Researcher: The target is the zinc uptake regulation protein from Piscirickettsia: MNTKSQQYQTGSLRHYACPKEHHQHSLTELLANVSHICLEKGLRLTQVRKQVLTLIWQAQSPIGAYALLEALQHYQANAKPPTIYRALDFLLDHQFIHRINSLNAYIACAHPEHTHSAYFFICKHCNSSFEISHFALDQAIEQAVQNFGCKVEDKMIEVTGLCKACTLKPDSKPSR

The starting design is a 74-residue minibinder: SDEESRERIAYYIREMMWIFGLEEAAEYYAERLARGEEPAMERAYRDGVARGASEDEIDWALWEAFEEELRRFQ

Predicted structure:
């Protein structure tokens, strides 16, 4: 019973990562998917909600609420913190975006049509972040919790390290 | 009631500040509000309700009453 290393790596970053080039190509598809989900659930995807989602997708790395407000004000000069709060709250509630708690920042969900737990890799140098998932991780957590008779309702796991680009840079270990 | 008003204001503050990554400040102000130590926000809420203001208008009035405290905390 031999499994090629590509099988377990195939189930990791590539399923949920949004590389820059692929991110640009899938914006139209993301908006169509989100619009379809909203129609099915009787939700209203207002122009503000759509614009905020677009801004998060276009950032191509996690983006904070202050930066989003500044960007939104380019399109709606009167946008204020309540404007962003309501849009982000809606997008989070329906899992169209995820919050990366260690960065206090948001990333668009690459596959909003799927229900899944949010596992993220976060580069500590450039803050590149990728949603990752693997069936074995879900099983391990469920088994670990099951021994206590507890029910898992939500999971949030953030894994920090160096992304491929930052690993390939010349030795730049933090010196003083 | 005053308790119900304070609870609604505290919910707004916690949600707003969590969205902006200000969780420690959110707890600080929510506790102060529960003790009646944020009368400007309570007045903004009650005045809005008395005028028949929309929820959006009340949210903006709460933000204005809170904005100076938010800047000072940061």
């Amino acid at each position: 019973m031999n499994t090629k290393s590509q099988q377990y790596q195939t189930g990791s970053l590539r399923h949920y990562a949004c590389p820059k080039e692929h991110h640009q190509h899938s914006l139209t598809e993301l908006l169509a998917n989100v619009s379809h989900i909203c129609l099915e659930k009787g939700l209203r995807l207002t122009q503000v909600r759509k614009q905020v989602l677009t801004l998060i997708w276009q950032a191509q790395s996690p983006i904070g609420a202050y930066a989003l407000l500044e960007a939104l004000q380019h399109y709606q000069a009167n946008a204020k913190p309540p404007t962003i709060y309501r849009a982000l709250d809606f997008l989070l509630d329906h899992q169209f975006i995820h919050r990366i708690n260690s960065l206090n920042a948001y990333i668009a969900c690459a596959h909003p049509e799927h229900t899944h737990s949010a596992y993220f890799f976060i580069c500590k140098h450039c803050n590149s972040s990728f949603e990752i998932s693997h069936f074995a991780l879900d099983q391990a957590i469920e088994q670990a919790v099951q021994n206590f008779g507890c029910k898992v309702e939500d999971k949030m796991i953030e894994v920090t390290g160096l992304c491929k680009a930052c690993t390939l840079k010349p030795d730049s270990k933090p010196s003083r | 009631s005053d308790e119900e008003s304070r609870e609604r204001i505290a919910y707004y503050i916690r949600e707003m500040m969590w969205i902006f990554g200000l969780e420690e400040a959110a707890e600080y102000y929510a506790e102060r509000l529960a003790r009646g130590e944020e009368p400007a926000m309570e007045r903004a809420y009650r005045d809005g309700v008395a005028r028949g203001a929309s929820e959006d208008e009340i949210d903006w009035a709460l933000w204005e009453a809170f904005e100076e405290e938010l800047r000072r905390f940061q």

How does it sit?

Modeller: Every structure and binding outcome here comes from prediction, not measurement. On binder helix 1, Tyr12, Glu15, Met16 and Ile19 gather around target Tyr85. Binder Trp18 lies against target Leu92 and Arg99, and binder Phe20 nestles among target Ala65, Tyr66, Pro81 and Ile84. From helix 2, Glu23 pairs with target Arg99. On helix 4, Asp56 and Asp59 form salt bridges with target Arg86, while Trp60 and Trp63 cover the area around target Pro82.

Researcher: What happens with alanine in place of the binder's Ser5 and phenylalanine in place of Met16?

Modeller: That is predicted to weaken binding greatly. Ser5 has no stable contact, but Met16 fits against target Pro81, Pro82 and Tyr85, where a rigid ring may be awkward. The candidate has no reliable pose to confirm this.

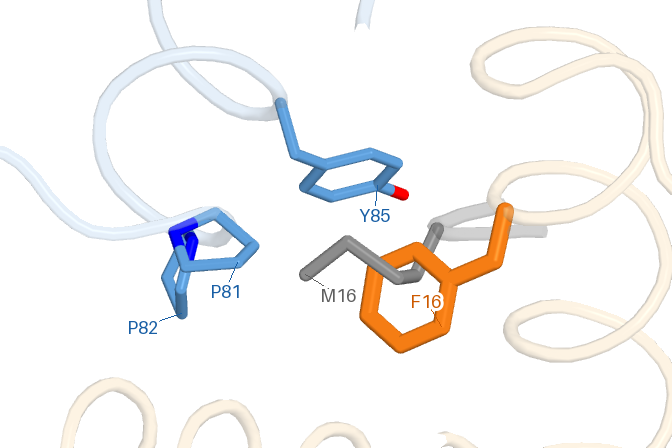
Phenylalanine in place of Met16 beside target Pro81, Pro82 and Tyr85, with the old side chain gray, the new one orange and target residues blue. Each close-up shows one of several predicted models, with close polar atoms joined by dashes; the text counts only contacts that most of the models share.

Researcher: And leucine in place of Phe20, with lysine in place of Leu22?

Modeller: Predicted binding diminishes, and the binder's placement becomes uncertain. Leu22, on helix 2, only grazes target Tyr66. Leucine may fill Phe20's hydrophobic site less fully than the ring, though either replacement could be responsible.

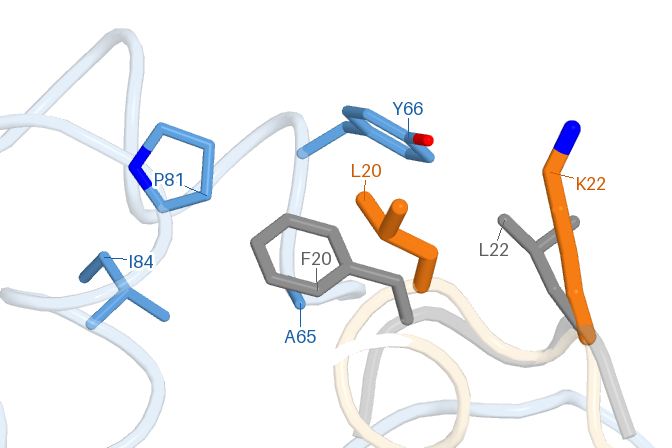
Leucine in place of Phe20 and lysine in place of Leu22, overlaid on the incumbent's pose near target Ala65, Tyr66, Pro81 and Ile84.

Researcher: What about aspartate in place of Phe20 and proline in place of Asp59?

Modeller: Binding is predicted to weaken sharply, with no dependable pose. Aspartate would put a charge in a hydrophobic site, while proline would remove a salt bridge to target Arg86 and could distort helix 4.

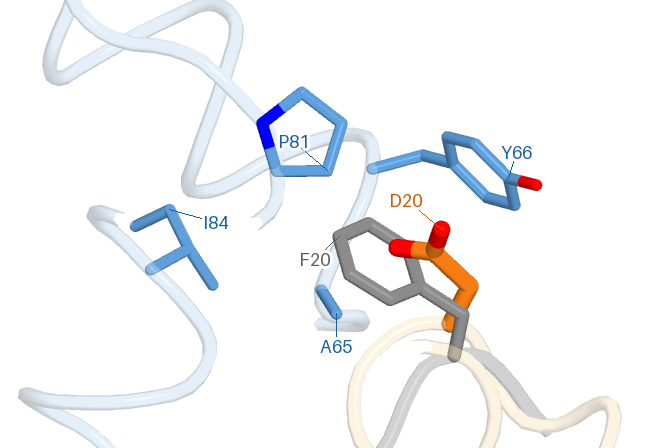
Aspartate in place of Phe20, overlaid on the incumbent's pose near target Ala65, Tyr66, Pro81 and Ile84.

Researcher: Leucine in place of Ala30, and glutamate in place of Asp56?

Modeller: This candidate is predicted to strengthen binding and becomes the incumbent. The contacts don't explain why. Position 30, on helix 2, has no lasting target contact before or after, and Glu56 still rests against target Arg86 but loses the salt bridge.

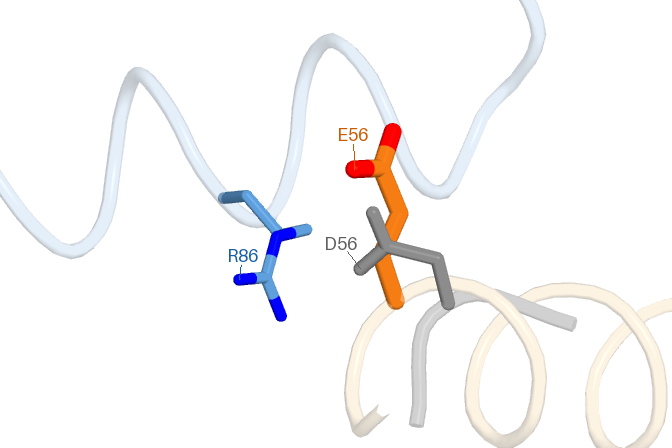
Glutamate in place of Asp56, beside target Arg86.

Researcher: From there, glutamine in place of Glu56 and histidine in place of Asp59?

Modeller: Expected binding falls steeply, and no pose is trustworthy. Both replacements remove negative charge from helix 4 beside target Arg86, which probably favors acidic neighbors.

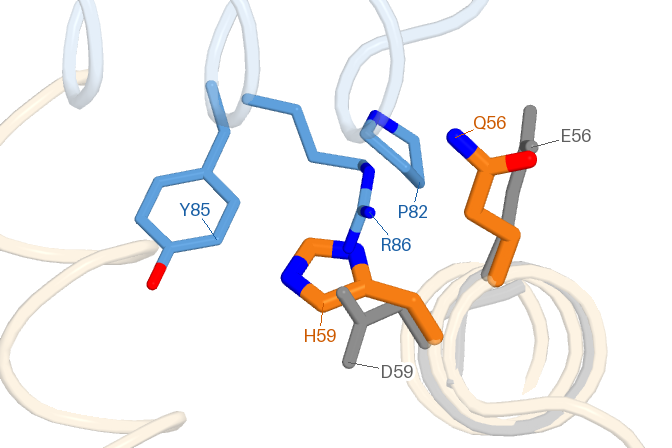
Glutamine in place of Glu56 and histidine in place of Asp59, overlaid on the incumbent's pose near target Pro82, Tyr85 and Arg86.

Researcher: How about lysine in place of Tyr12 and alanine in place of Met17?

Modeller: Together they are predicted to boost binding, and both carry forward. Position 12 gives up its contact with target Tyr85, while position 17, also on helix 1, has no consistent contact either way. Elsewhere, binder Asp59 now touches target Pro82, and binder Glu67 hydrogen-bonds to target Tyr66. The binder may settle differently, but neither replacement can take sole credit.

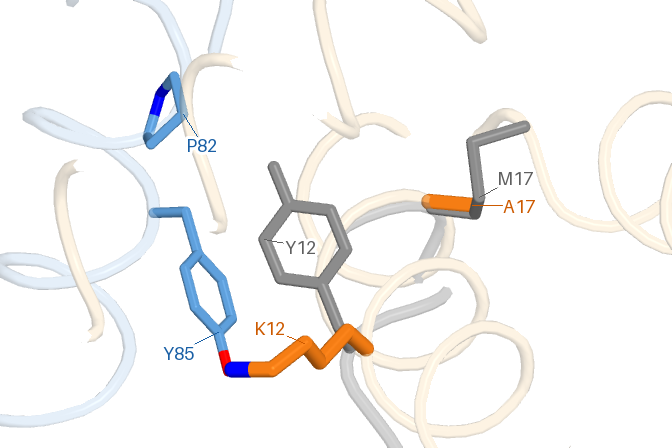
Lysine in place of Tyr12 and alanine in place of Met17, with target Pro82 and Tyr85.

Researcher: Glutamine in place of Trp18, with serine in place of Glu23?

Modeller: The pair is predicted to diminish binding greatly. Gln18 makes a backbone hydrogen bond with target Asn104, but tryptophan's contacts with target Leu92 and Arg99 disappear, as does Glu23's salt bridge. Binder Ile19 gains target Ala65 while losing Leu88 and its backbone bond to Tyr106. The smaller polar side chains seem unable to hold this edge in position.

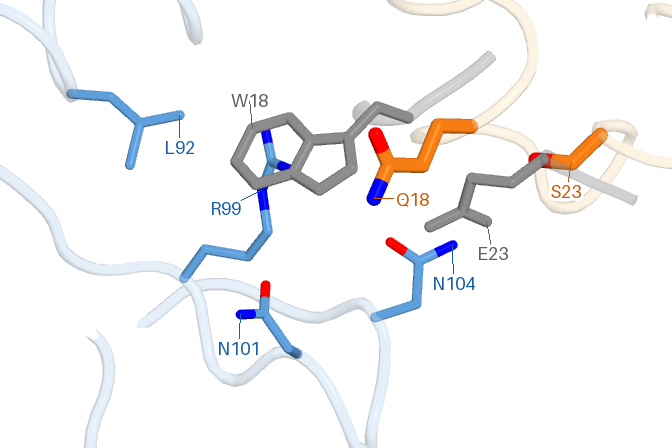
Glutamine in place of Trp18 and serine in place of Glu23, near target Leu92, Arg99, Asn101 and Asn104.

Researcher: What of arginine in place of Phe20 and phenylalanine in place of Glu23?

Modeller: Much weaker binding is predicted, without a credible pose. Arginine would bring charge into Phe20's nonpolar site, and phenylalanine cannot replace the salt bridge to target Arg99.

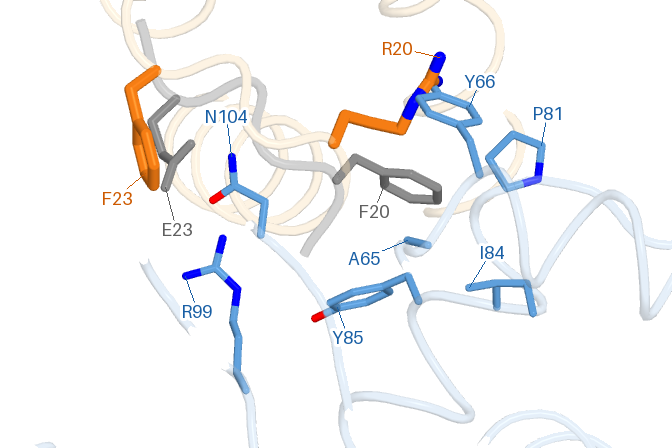
Arginine in place of Phe20 and phenylalanine in place of Glu23, overlaid on the incumbent's pose near target Tyr66, Pro81, Ile84 and Arg99.

Researcher: And aspartate in place of both Glu56 and Trp60?

Modeller: That is predicted to strengthen binding, giving a new incumbent. Asp56 recovers its salt bridge with target Arg86. Asp60 gives up tryptophan's packing against target Lys80 and Pro82 and also pairs with Arg86, while binder Asp59 loses its bridge. This arrangement of short acids may suit the arginine better, though the two effects aren't separated.

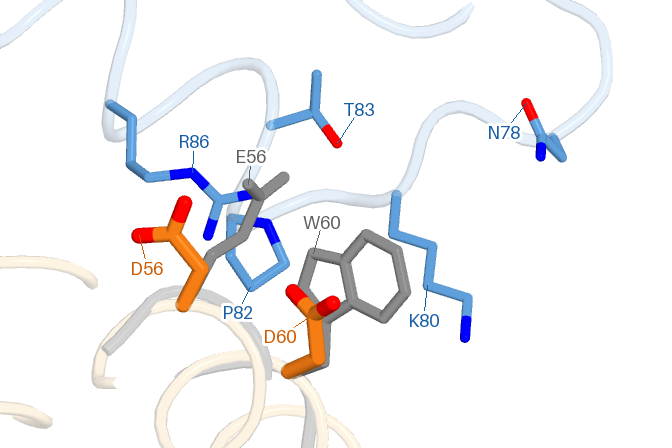
Aspartate in place of Glu56 and Trp60, near target Lys80, Pro82 and Arg86.

Researcher: Arginine in place of both Glu15 and Trp18?

Modeller: Modelled binding weakens greatly. Arg15 turns a like-charge encounter with target Asp89 into a salt bridge, which looks helpful. However, Arg18 loses target Leu92 and puts positive charge beside target Arg99, and binder Glu67 loses its hydrogen bond. Those costs may outweigh the new pairing.

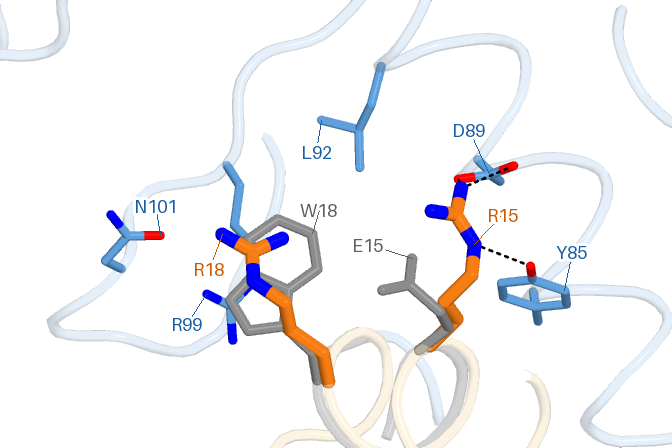
Arginine in place of Glu15 and Trp18, near target Tyr85, Asp89, Leu92 and Arg99.

Researcher: What about valine in place of Met16 and leucine in place of Glu67?

Modeller: They are predicted to diminish binding substantially. The shorter valine keeps target Tyr85 but misses Pro82, and leucine on helix 4 cannot make Glu67's hydrogen bond to target Tyr66. Binder Glu15 also slips off Tyr85. A new contact between binder Asp60 and Pro82 apparently doesn't compensate.

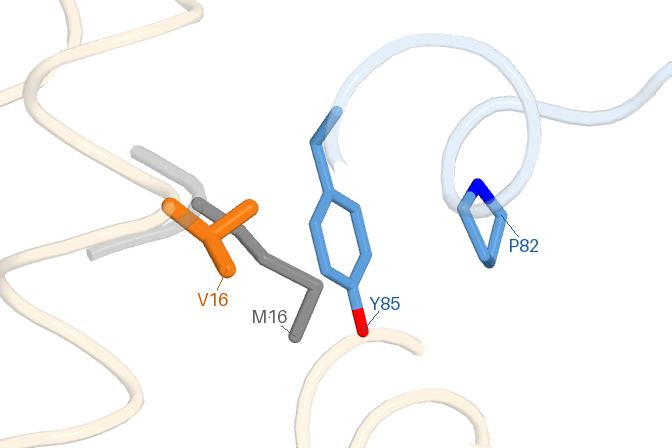
Valine in place of Met16, beside target Pro82 and Tyr85.

Researcher: Aspartate in place of Trp18, and tyrosine in place of Asp60?

Modeller: Predicted binding drops far below the incumbent's, and the pose is unresolved. Aspartate offers little surface to cover target Leu92, while tyrosine removes a charge that pairs with target Arg86. Either could contribute.

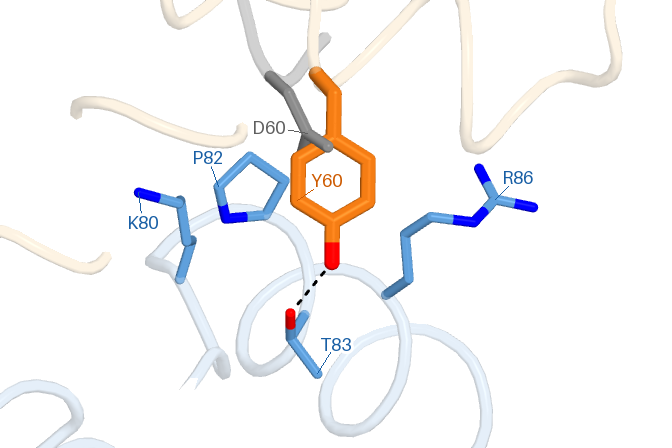
Tyrosine in place of Asp60, near target Lys80, Pro82, Thr83 and Arg86.

Researcher: How does phenylalanine in place of Met16 fare with arginine in place of Trp18?

Modeller: This candidate is predicted to weaken binding severely. Phe16 retains target Pro82 and Tyr85. Arg18 keeps the backbone bond to target Arg99 and pairs with target Asp89, but lacks tryptophan's packing. Binder Asp59 regains its salt bridge, while Phe20 loses target Ile84 and Glu67 its bond to target Tyr66. Extra salt bridges again seem a poor exchange for close packing.

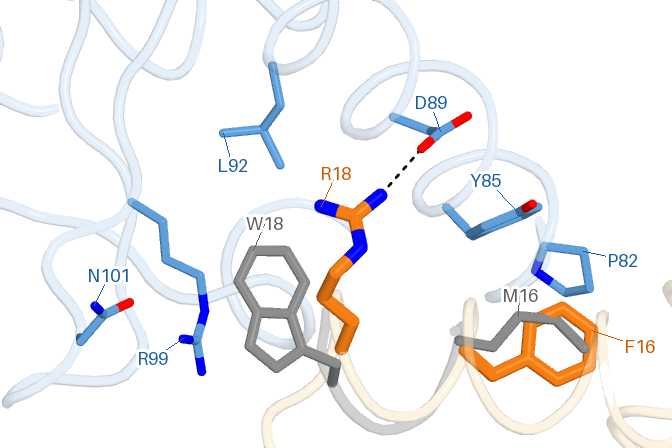
Phenylalanine in place of Met16 and arginine in place of Trp18, near target Pro82, Tyr85, Asp89, Leu92 and Arg99.

Researcher: Isoleucine in place of Glu15, with serine in place of Trp18?

Modeller: A large loss of binding is predicted, with no convincing placement. Isoleucine would remove the like charge near target Asp89, but serine is probably too small to span target Leu92 and Arg99.

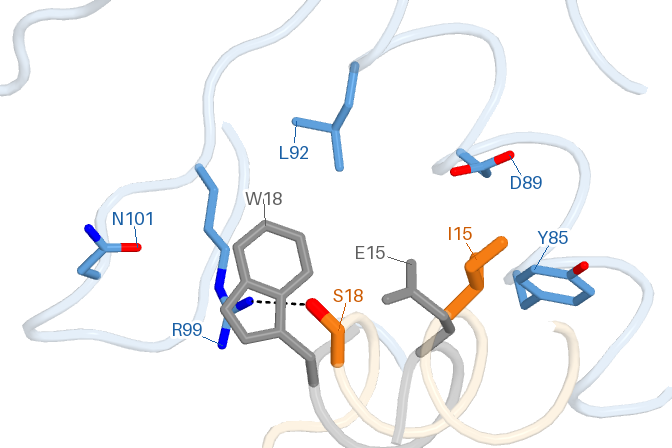
Isoleucine in place of Glu15 and serine in place of Trp18, near target Tyr85, Asp89, Leu92 and Arg99.

Researcher: And isoleucine in place of Met16, with tryptophan in place of Glu67?

Modeller: Binding is predicted to diminish sharply. Trp67 trades a hydrogen bond for packing against target Tyr66 and Pro81. Ile16 loses target Pro82 and only brushes Tyr85, and binder Asp56 loses its salt bridge. Branched isoleucine may fit less well than flexible methionine, though its effect isn't isolated.

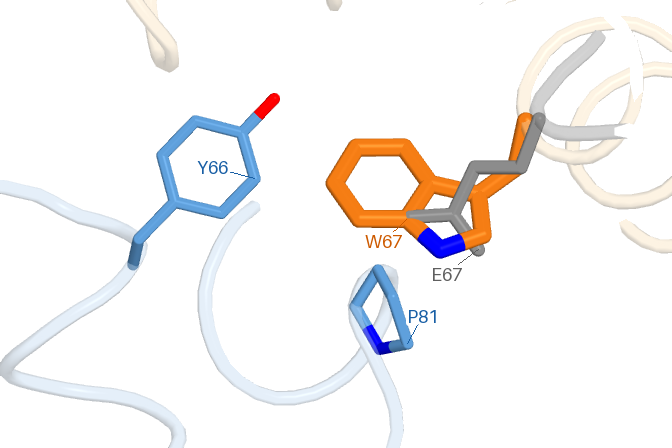
Tryptophan in place of Glu67, beside target Tyr66 and Pro81.

Researcher: Which design ranks highest overall?

Modeller: The incumbent with Lys12, Ala17, Leu30 and Asp60, and with Asp56 restored: SDEESRERIAYKIREMAWIFGLEEAAEYYLERLARGEEPAMERAYRDGVARGASEDEIDDALWEAFEEELRRFQ

It is predicted to bind far more strongly than the start, through a confidently modelled interface.

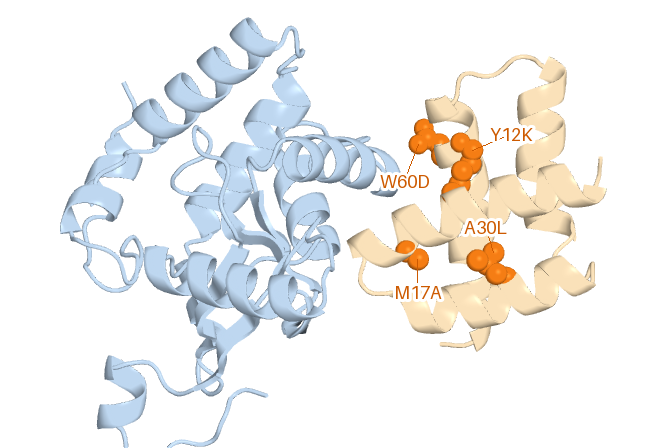
The whole final complex, with the target pale blue, the binder pale orange and side chains that differ from the start as orange spheres.

Researcher: So what does this target want from a binder?

Modeller: The predictions favor a hydrophobic core on helix 1: flexible Met16 against target Pro82 and Tyr85, broad Trp18 across target Leu92 and Arg99, aliphatic Ile19 against target Tyr85, Leu88 and Tyr106, and aromatic Phe20 among target Ala65, Tyr66, Pro81 and Ile84. Binder Leu22 and Trp63 extend that surface over target Tyr66 and the prolines.

Around it they favor acids: Glu23 for target Arg99, Asp56 and Asp60 for target Arg86, and Glu67 for target Tyr66. They disfavor small or charged residues at binder positions 18 and 20, branched or aromatic ones at 16, and stripping negative charge from beside Arg86. Because the replacements come in pairs, each single-position preference remains an inference.